# Nanobody substitutions against a bacterial metal-dependent hydrolase

The target is a bacterial metal-dependent hydrolase: MTAWRDKDEFKARVLEWADKLGVKAHSLSVRPMRRKWASCSTAGNLSFNSELLDLNRELGDYVIVHELLHFHAPNHGKLWKSLMRAHLGDYEVQADRLPVLGESTTPGQPPPKKHPNRSAS

The starting nanobody, numbered sequentially along its chain: EVQLVESGGGLVQPGGSLRLSCAASGFFVDVYSMSWVRQAPGKGLEWIGRIYQDGSTNYNPSLKSLVTISRDNSKNTLYLQMNSLRAEDTATYYCARERNLAGEPTYWGQGTTVTVSS

Here is the predicted structure of the unmutated complex.
């Protein structure tokens, strides 16, 4: 079973967490992002990288809570860490598992999934 | 850097069994859905199956009784167990990391070749 069905499911999870954490964002989007998993403007506009839909739910929750807690603690200091641990437990395990964005090792052409053409050459 | 390296291919007799491995680096194999695909010489791609992030699997119905996909998260490795091999199972076997809910592969290994011949 896939971890995330669509963008709407992911947005619903963000809102669920926001309610739990006492946070209200000005806006929320799930969109392609090049070098970040998430961002929040000073006006409270949240964006989440649509590539999060490829990941398991634990990493999705980690990124969601990571961003939402900045409404309470604007840096990664002791308050932010304490809140992360209170809500996610050993969240640092998830931080270590988060993929690095922009990295690629697709030097060759992959075979087409459904089409029999394109023998190599 | 994301890499997928298949291994365990080679020459095997008809009726035999073989387990292929796919070692992943640059990401953890339980974070994404992963698949096995094969291509016989001169033929198109044939999807074998998928293992989801939660460990559940889905197989090509024509191969379901002959194959098993598993993984070992501590070794960051996928496996494809194949049984009762026949000449038509001769192919290059690839593992792939899938993108999004569409199940589309985004990263592929170089493949490992299995030859079933007496």
């Amino acid at each position: 079973m896939t971890a995330w069905r669509d963008k709407d499911e992911f947005k619903a999870r963000v809102l669920e967490w926001a309610d739990k954490l006492g946070v209200k964002a000005h806006s929320l989007s799930v969109r392609p992002m090049r070098r970040k998993w998430a961002s929040c403007s000073t006006a409270g506009n949240l964006s989440f990288n649509s590539e999060l839909l490829d990941l398991n739910r634990e990493l999705g929750d980690y990124v969601i809570v990571h961003e939402l807690l900045h409404f309470h603690a604007p840096n990664h200091g002791k308050l932010w860490k304490s809140l992360m641990r209170a809500h996610l437990g050993d969240y640092e395990v998830q931080a270590d598992r988060l993929p690095v964005l922009g990295e690629s090792t697709t030097p060759g052409q992959p075979p087409p999934k459904k089409h029999p053409n394109r023998s190599a050459s | 850097e994301v890499q997928l390296v298949e291994s365990g291919g080679g020459l095997v007799q008809p009726g035999g069994s073989l387990r292929l491995s796919c070692a992943a680096s640059g990401f953890f194999v339980d974070v994404y859905s992963m698949s096995w695909v094969r291509q016989a010489p001169g033929k198109g791609l044939e999807w074998i199956g998928r293992i989801y992030q939660d460990g559940s699997t889905n197989y090509n119905p024509s191969l379901k009784s002959l194959v098993t996909i598993s993984r070992d998260n501590s070794k960051n490795t996928l496996y494809l167990q194949m049984n009762s091999l026949r000449a038509e199972d001769t192919a290059t076997y690839y593992c792939a990391r899938e993108r999004n809910l569409a199940g589309e592969p985004t990263y592929w290994g170089q493949g490992t070749t299995v030859t079933v011949s007496s």

Every structure and binding effect described here is computed, and none is measured.

## CDR1 and the far end of CDR3

What does D30W do in the binder's CDR1? The variant is predicted to bind much more weakly than the starting design. Asp30 forms a salt bridge with target Arg97, whereas the tryptophan variant has no reliable placement on the target. A bulky, neutral ring cannot supply that charge pairing, which probably explains the loss.

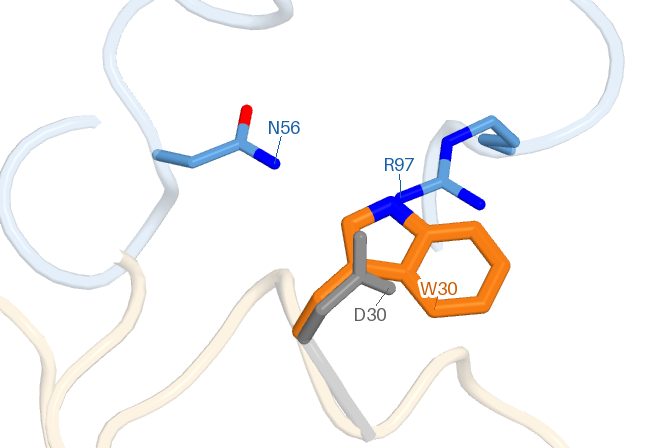
D30W laid onto the earlier pose, with the old side chain gray, the new one orange, and target Asn56 and Arg97 blue. Each close-up shows one of several predicted models, with close polar atoms joined by dashes; a bond that most other predictions lack is treated as absent in the text.

How do F28P in CDR1 and T106I in CDR3 fare together? They rank far lower than the start. Phe28 rests against target Arg97, Thr106 has no steady partner, and the variant's binding geometry is uncertain. Proline removes an aromatic face and restricts the backbone, but this trial cannot separate the two substitutions.

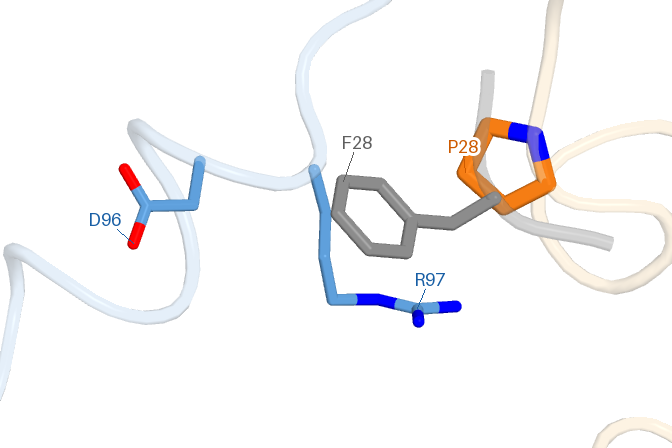
F28P beside target Asp96 and Arg97.

What about T106L alone? Predicted binding is essentially unchanged, and the start remains the running best. Neither threonine nor leucine holds a target contact here. Elsewhere, binder Leu101 gains contact with target Leu53, while binder Trp108 loses target Pro111. This tolerance casts suspicion on F28P in the previous trial, although leucine is not isoleucine.

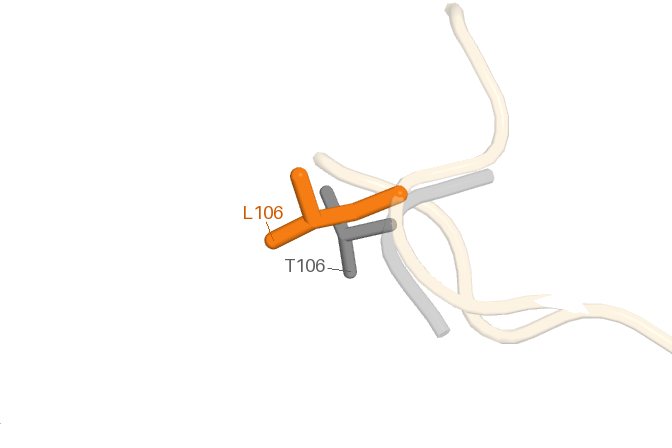
T106L, with no target residue near enough to draw.

## CDR2 and the middle of CDR3

What follows from D54Y in the binder's CDR2? It is predicted to improve binding and becomes the running best. The aspartate only grazes target Met1. Tyrosine lies against target Glu58 and hydrogen-bonds to both that residue and the backbone of target Arg57. Binder Arg99 also gains a salt bridge with the target's own Asp54. A long, neutral side chain with a hydroxyl plausibly suits the acidic Glu58 better than a short, negative one.

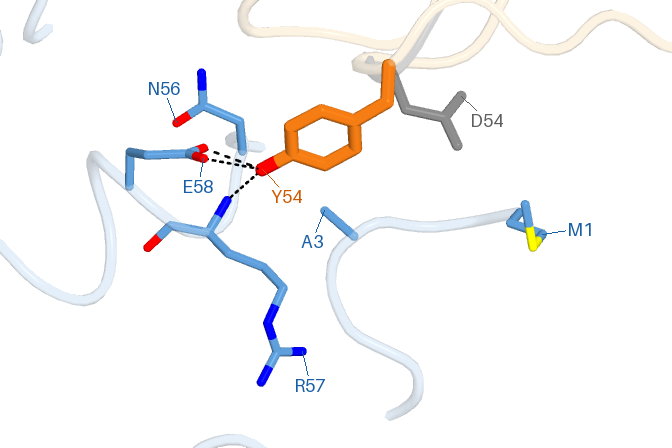
D54Y among target Met1, Asn56, Arg57 and Glu58.

With Tyr54 carried forward, what do R99P and Y107F do in CDR3? The modelled interface deteriorates sharply. In the running best, Arg99 touches and pairs with target Asp54, and Tyr107 lies against target Thr105 and Pro107. The variant cannot be placed with confidence. Proline may distort the loop, though the missing tyrosine hydroxyl could also contribute.

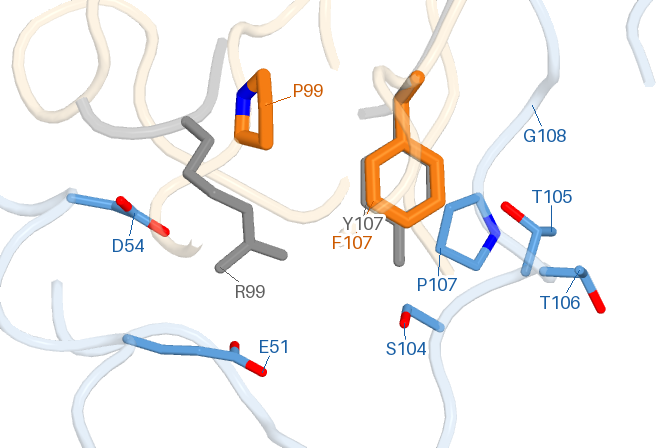
R99P and Y107F laid onto the earlier pose, near target Asp54, Thr105 and Pro107.

How does R99V behave by itself? Predicted binding is much weaker, with no dependable bound arrangement, so a change at 99 is enough for a large loss. Valine cannot reproduce arginine's salt bridge to target Asp54. Its short, branched side chain may also reshape CDR3, so charge need not be the explanation.

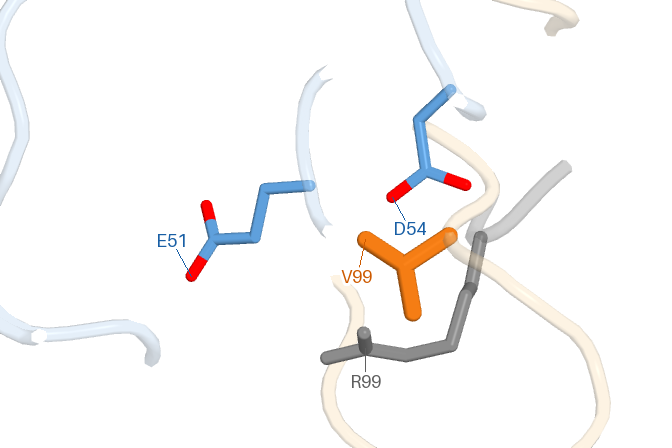
R99V near target Glu51 and Asp54.

What happens next door with N100D? This variant ranks far lower than the running best. Asn100 hydrogen-bonds to the backbones of target Trp4 and Leu53, sits against Leu53 and Asp54, and bonds to that aspartate through its own backbone. With Asp100, no clear pose emerges. Aspartate has a similar shape but lacks the amide's hydrogen-bond donor, and its charge is probably unwelcome beside target Asp54.

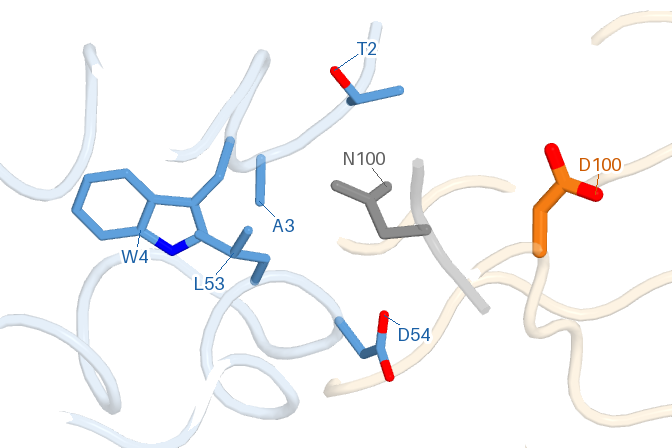
N100D laid onto the earlier pose, beside target Trp4, Leu53 and Asp54.

## Where CDR1 meets CDR2

What is the effect of combining V31W and Q53I? The pair is predicted to impair binding severely. Binder Val31 touches target Leu59 and shares a backbone-to-backbone hydrogen bond with target Asn56. Binder Gln53 lies against the same asparagine and bonds to the backbone of target Asp54. The variant has no trustworthy placement. Tryptophan may crowd the site and isoleucine cannot hydrogen-bond through its side chain, so either could be responsible.

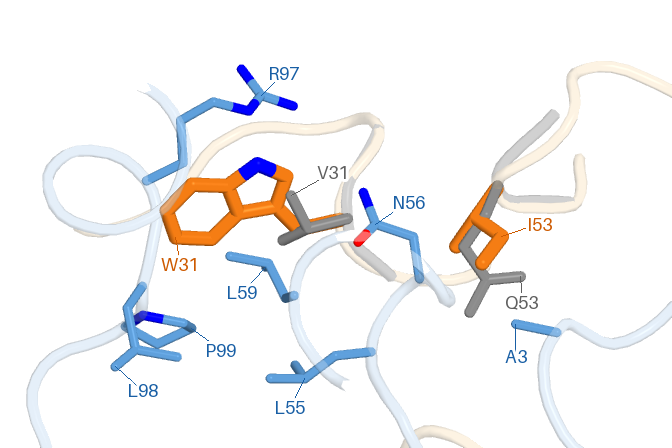
V31W and Q53I laid onto the earlier pose, around target Leu55, Asn56 and Leu59.

How do Y32F and Q53N compare with the running best? Together they rank far lower. Binder Tyr32 rests on target Asp54, Leu55 and Pro99, while Gln53 reaches the target backbone, and the variant leaves the pose unresolved. Losing a hydroxyl and shortening an amide side chain are small changes, which suggests that at least one position needs precise geometry.

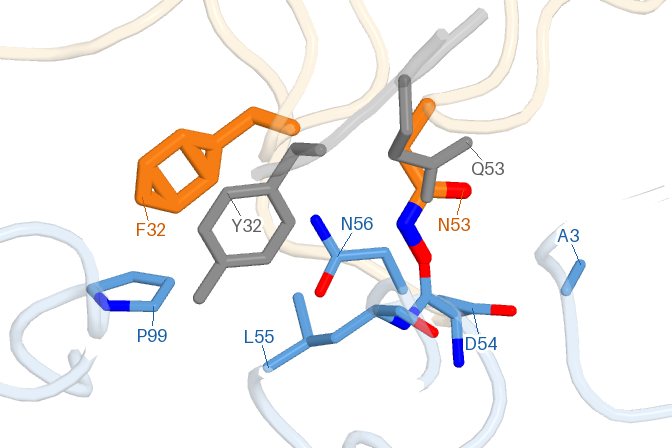
Y32F and Q53N near target Asp54, Leu55, Asn56 and Pro99.

What does Y54R do opposite target Glu58? The nanobody is predicted to bind much more weakly. Tyrosine's hydrogen bonds to target Glu58 and the Arg57 backbone give way to an ill-defined complex. Arginine could in principle pair with glutamate, but the site appears to prefer the shape of the ring and the placement of its hydroxyl.

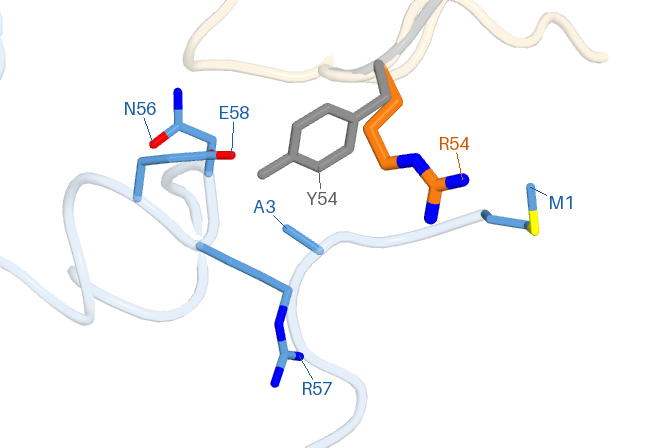
Y54R laid onto the earlier pose, beside target Arg57 and Glu58.

Back in CDR1, how does D30P fare? The modelled interface deteriorates greatly, and no convincing pose is found. Proline, like tryptophan, cannot form Asp30's salt bridge to target Arg97. Similar losses from such different replacements point to the carboxylate, although proline may also strain the loop.

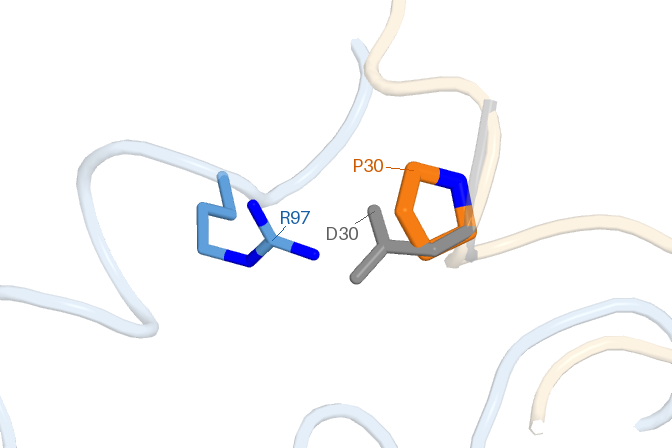
D30P laid onto the earlier pose, facing target Arg97.

What comes of pairing Q53N with Y54Q? Predicted binding is far weaker. The original residues bond to the target backbone at Asp54 and Arg57, respectively, and Tyr54 also engages target Glu58. Their replacements yield no reliable complex. Both remain polar, so reach and shape may be what is missing. Q53N is never tested alone, leaving its share unknown.

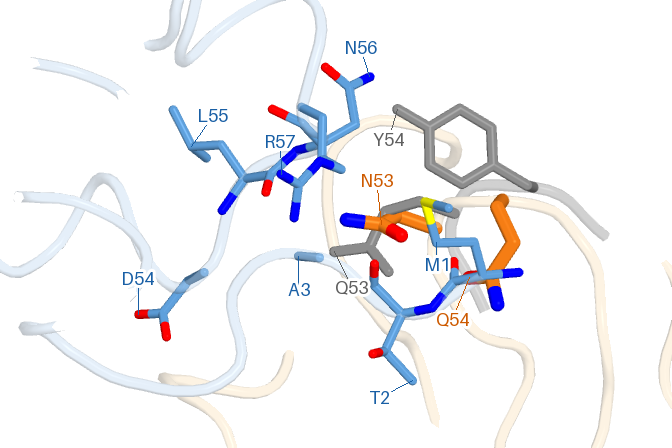
Q53N and Y54Q near target Met1, Asp54, Asn56 and Arg57.

Where does a variant with D30K and Y32L rank? It ranks far lower, with an uncertain position on the target. Lysine puts a positive charge where Asp30 pairs with target Arg97, and leucine removes the ring that lies on target Asp54, Leu55 and Pro99. Repulsion would fit the other results at 30, but lost packing may matter too.

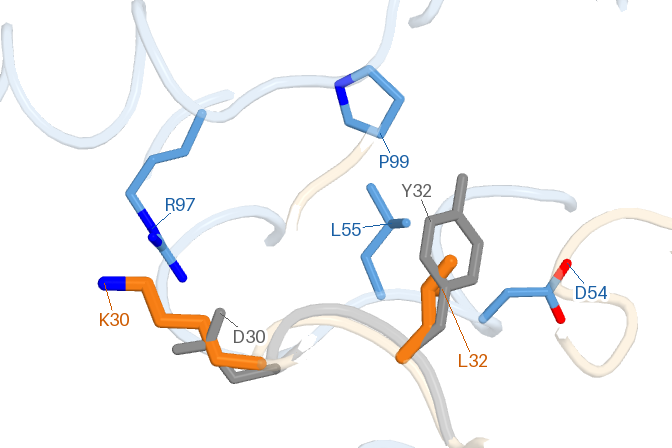
D30K and Y32L laid onto the earlier pose, near target Asp54, Leu55, Arg97 and Pro99.

## CDR3 and the end of CDR1

What do E98V and A102D do in CDR3? The variant is predicted to bind more tightly and becomes the running best. Neither position has a steady target contact before or after, but the pose shifts. Binder Leu45 gains target Lys113, and binder Tyr54 takes over from Tyr52 against target Thr2. Binder Arg99 loses its salt bridge to target Asp54, and Asn100 loses its bond to the target Trp4 backbone. These contacts do not readily explain the gain, and neither substitution can be credited alone.

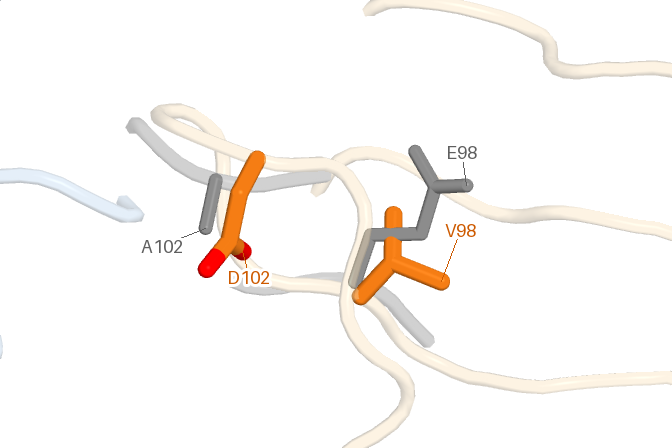
E98V and A102D, with no target residue close enough to show.

With Val98 and Asp102 retained, how do S33D and R99K fare? They are predicted to impair binding greatly. Binder Ser33 only brushes target Asp54, while Arg99 still lies against it, and the variant has no well-defined pose. Asp33 may repel that target aspartate, or lysine may fail to reproduce arginine's shape despite keeping its charge.

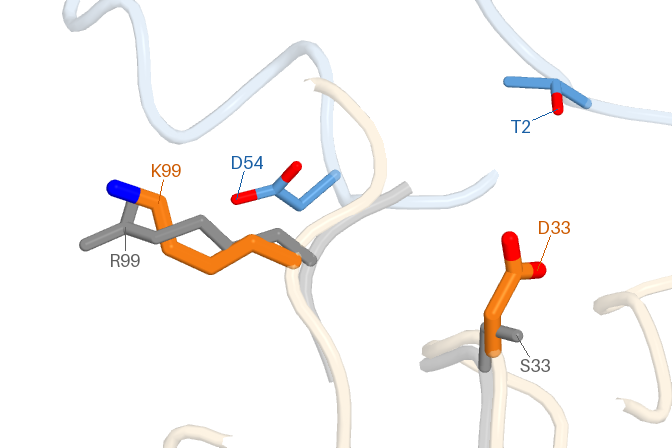
S33D and R99K near target Thr2 and Asp54.

What is the result of N100H? Predicted binding is weaker than for the running best. His100 keeps the bond from its own backbone to target Asp54 and touches target Ala3, while binder Tyr54 gains target Asn56. However, asparagine's packing on target Asp54 and its bond to the target Leu53 backbone disappear. Together with N100D, this suggests that a small, neutral amide best fits this stretch of backbone.

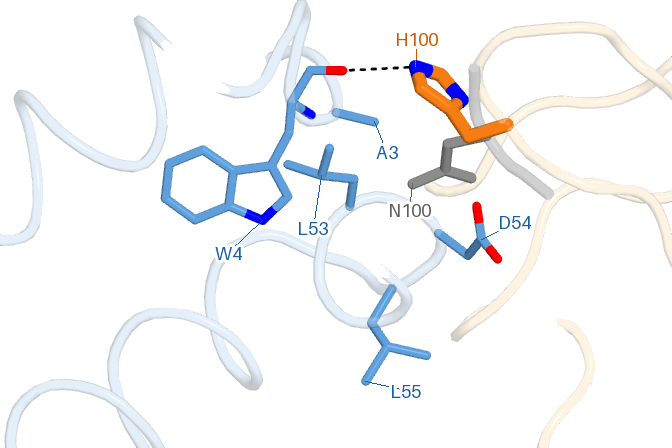
N100H among target Ala3, Trp4, Leu53 and Asp54.

How does S33I affect the complex? The modelled interface improves, and the substitution joins the running best. Serine skims target Asp54, and isoleucine makes only glancing contact with target Ala3 and Asp54, but the pose shifts. Binder Gln53 and Asn100 gain bonds to the target backbone at Leu55 and Trp4, respectively, and binder Leu101 meets target Leu53. Binder Leu45 leaves target Lys113, and Arg99 and Asn100 stop packing against target Asp54. The benefit may therefore be indirect, arising from how the loops sit.

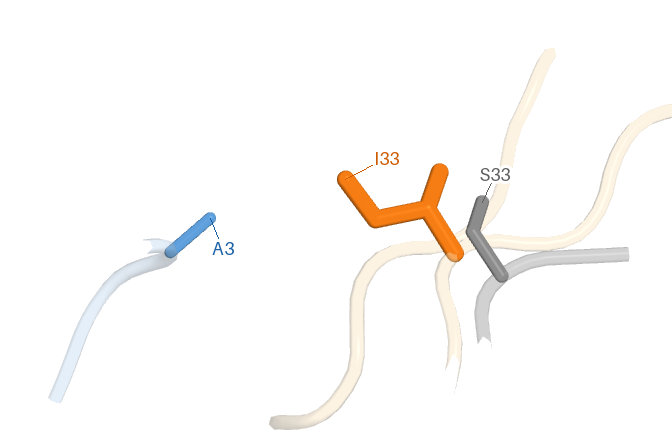
S33I beside target Ala3.

## The whole interface

The best design overall carries S33I, D54Y, E98V and A102D. It ranks far higher than the start and has a confidently predicted interface.

Its sequence is: EVQLVESGGGLVQPGGSLRLSCAASGFFVDVYIMSWVRQAPGKGLEWIGRIYQYGSTNYNPSLKSLVTISRDNSKNTLYLQMNSLRAEDTATYYCARVRNLDGEPTYWGQGTTVTVSS

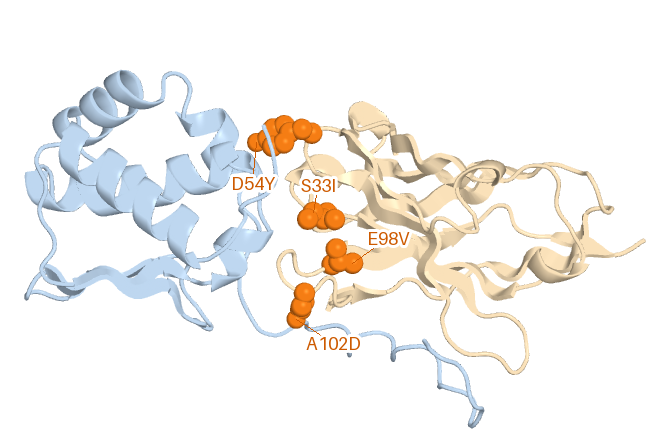
The final complex, with the target pale blue, the binder pale orange and the side chains that differ from the start as orange spheres.

In CDR1, the predictions favor aspartate at 30 to pair with target Arg97, with Phe28 lying against the same residue. Compact Val31 and aromatic Tyr32 cover the patch formed by target Leu55, Leu59 and Pro99. In CDR2 and CDR3, they favor tyrosine at 54 against target Arg57 and Glu58, and the neutral amides Gln53 and Asn100 for bonding to the target backbone. The evidence for binder positions 28, 31, 32 and 53 comes only from paired substitutions.

Around this core, the predictions favor isoleucine at 33 and the pair Val98 and Asp102, despite little direct contact, while 106 accepts threonine or leucine. Arg99 is worth keeping, although its salt bridge is absent from the best model. The computed results argue against removing the acid at 30, placing arginine at 54, putting valine at 99, or replacing the amide at 100 with aspartate or histidine. Every variant with a new loop proline also ranks far lower.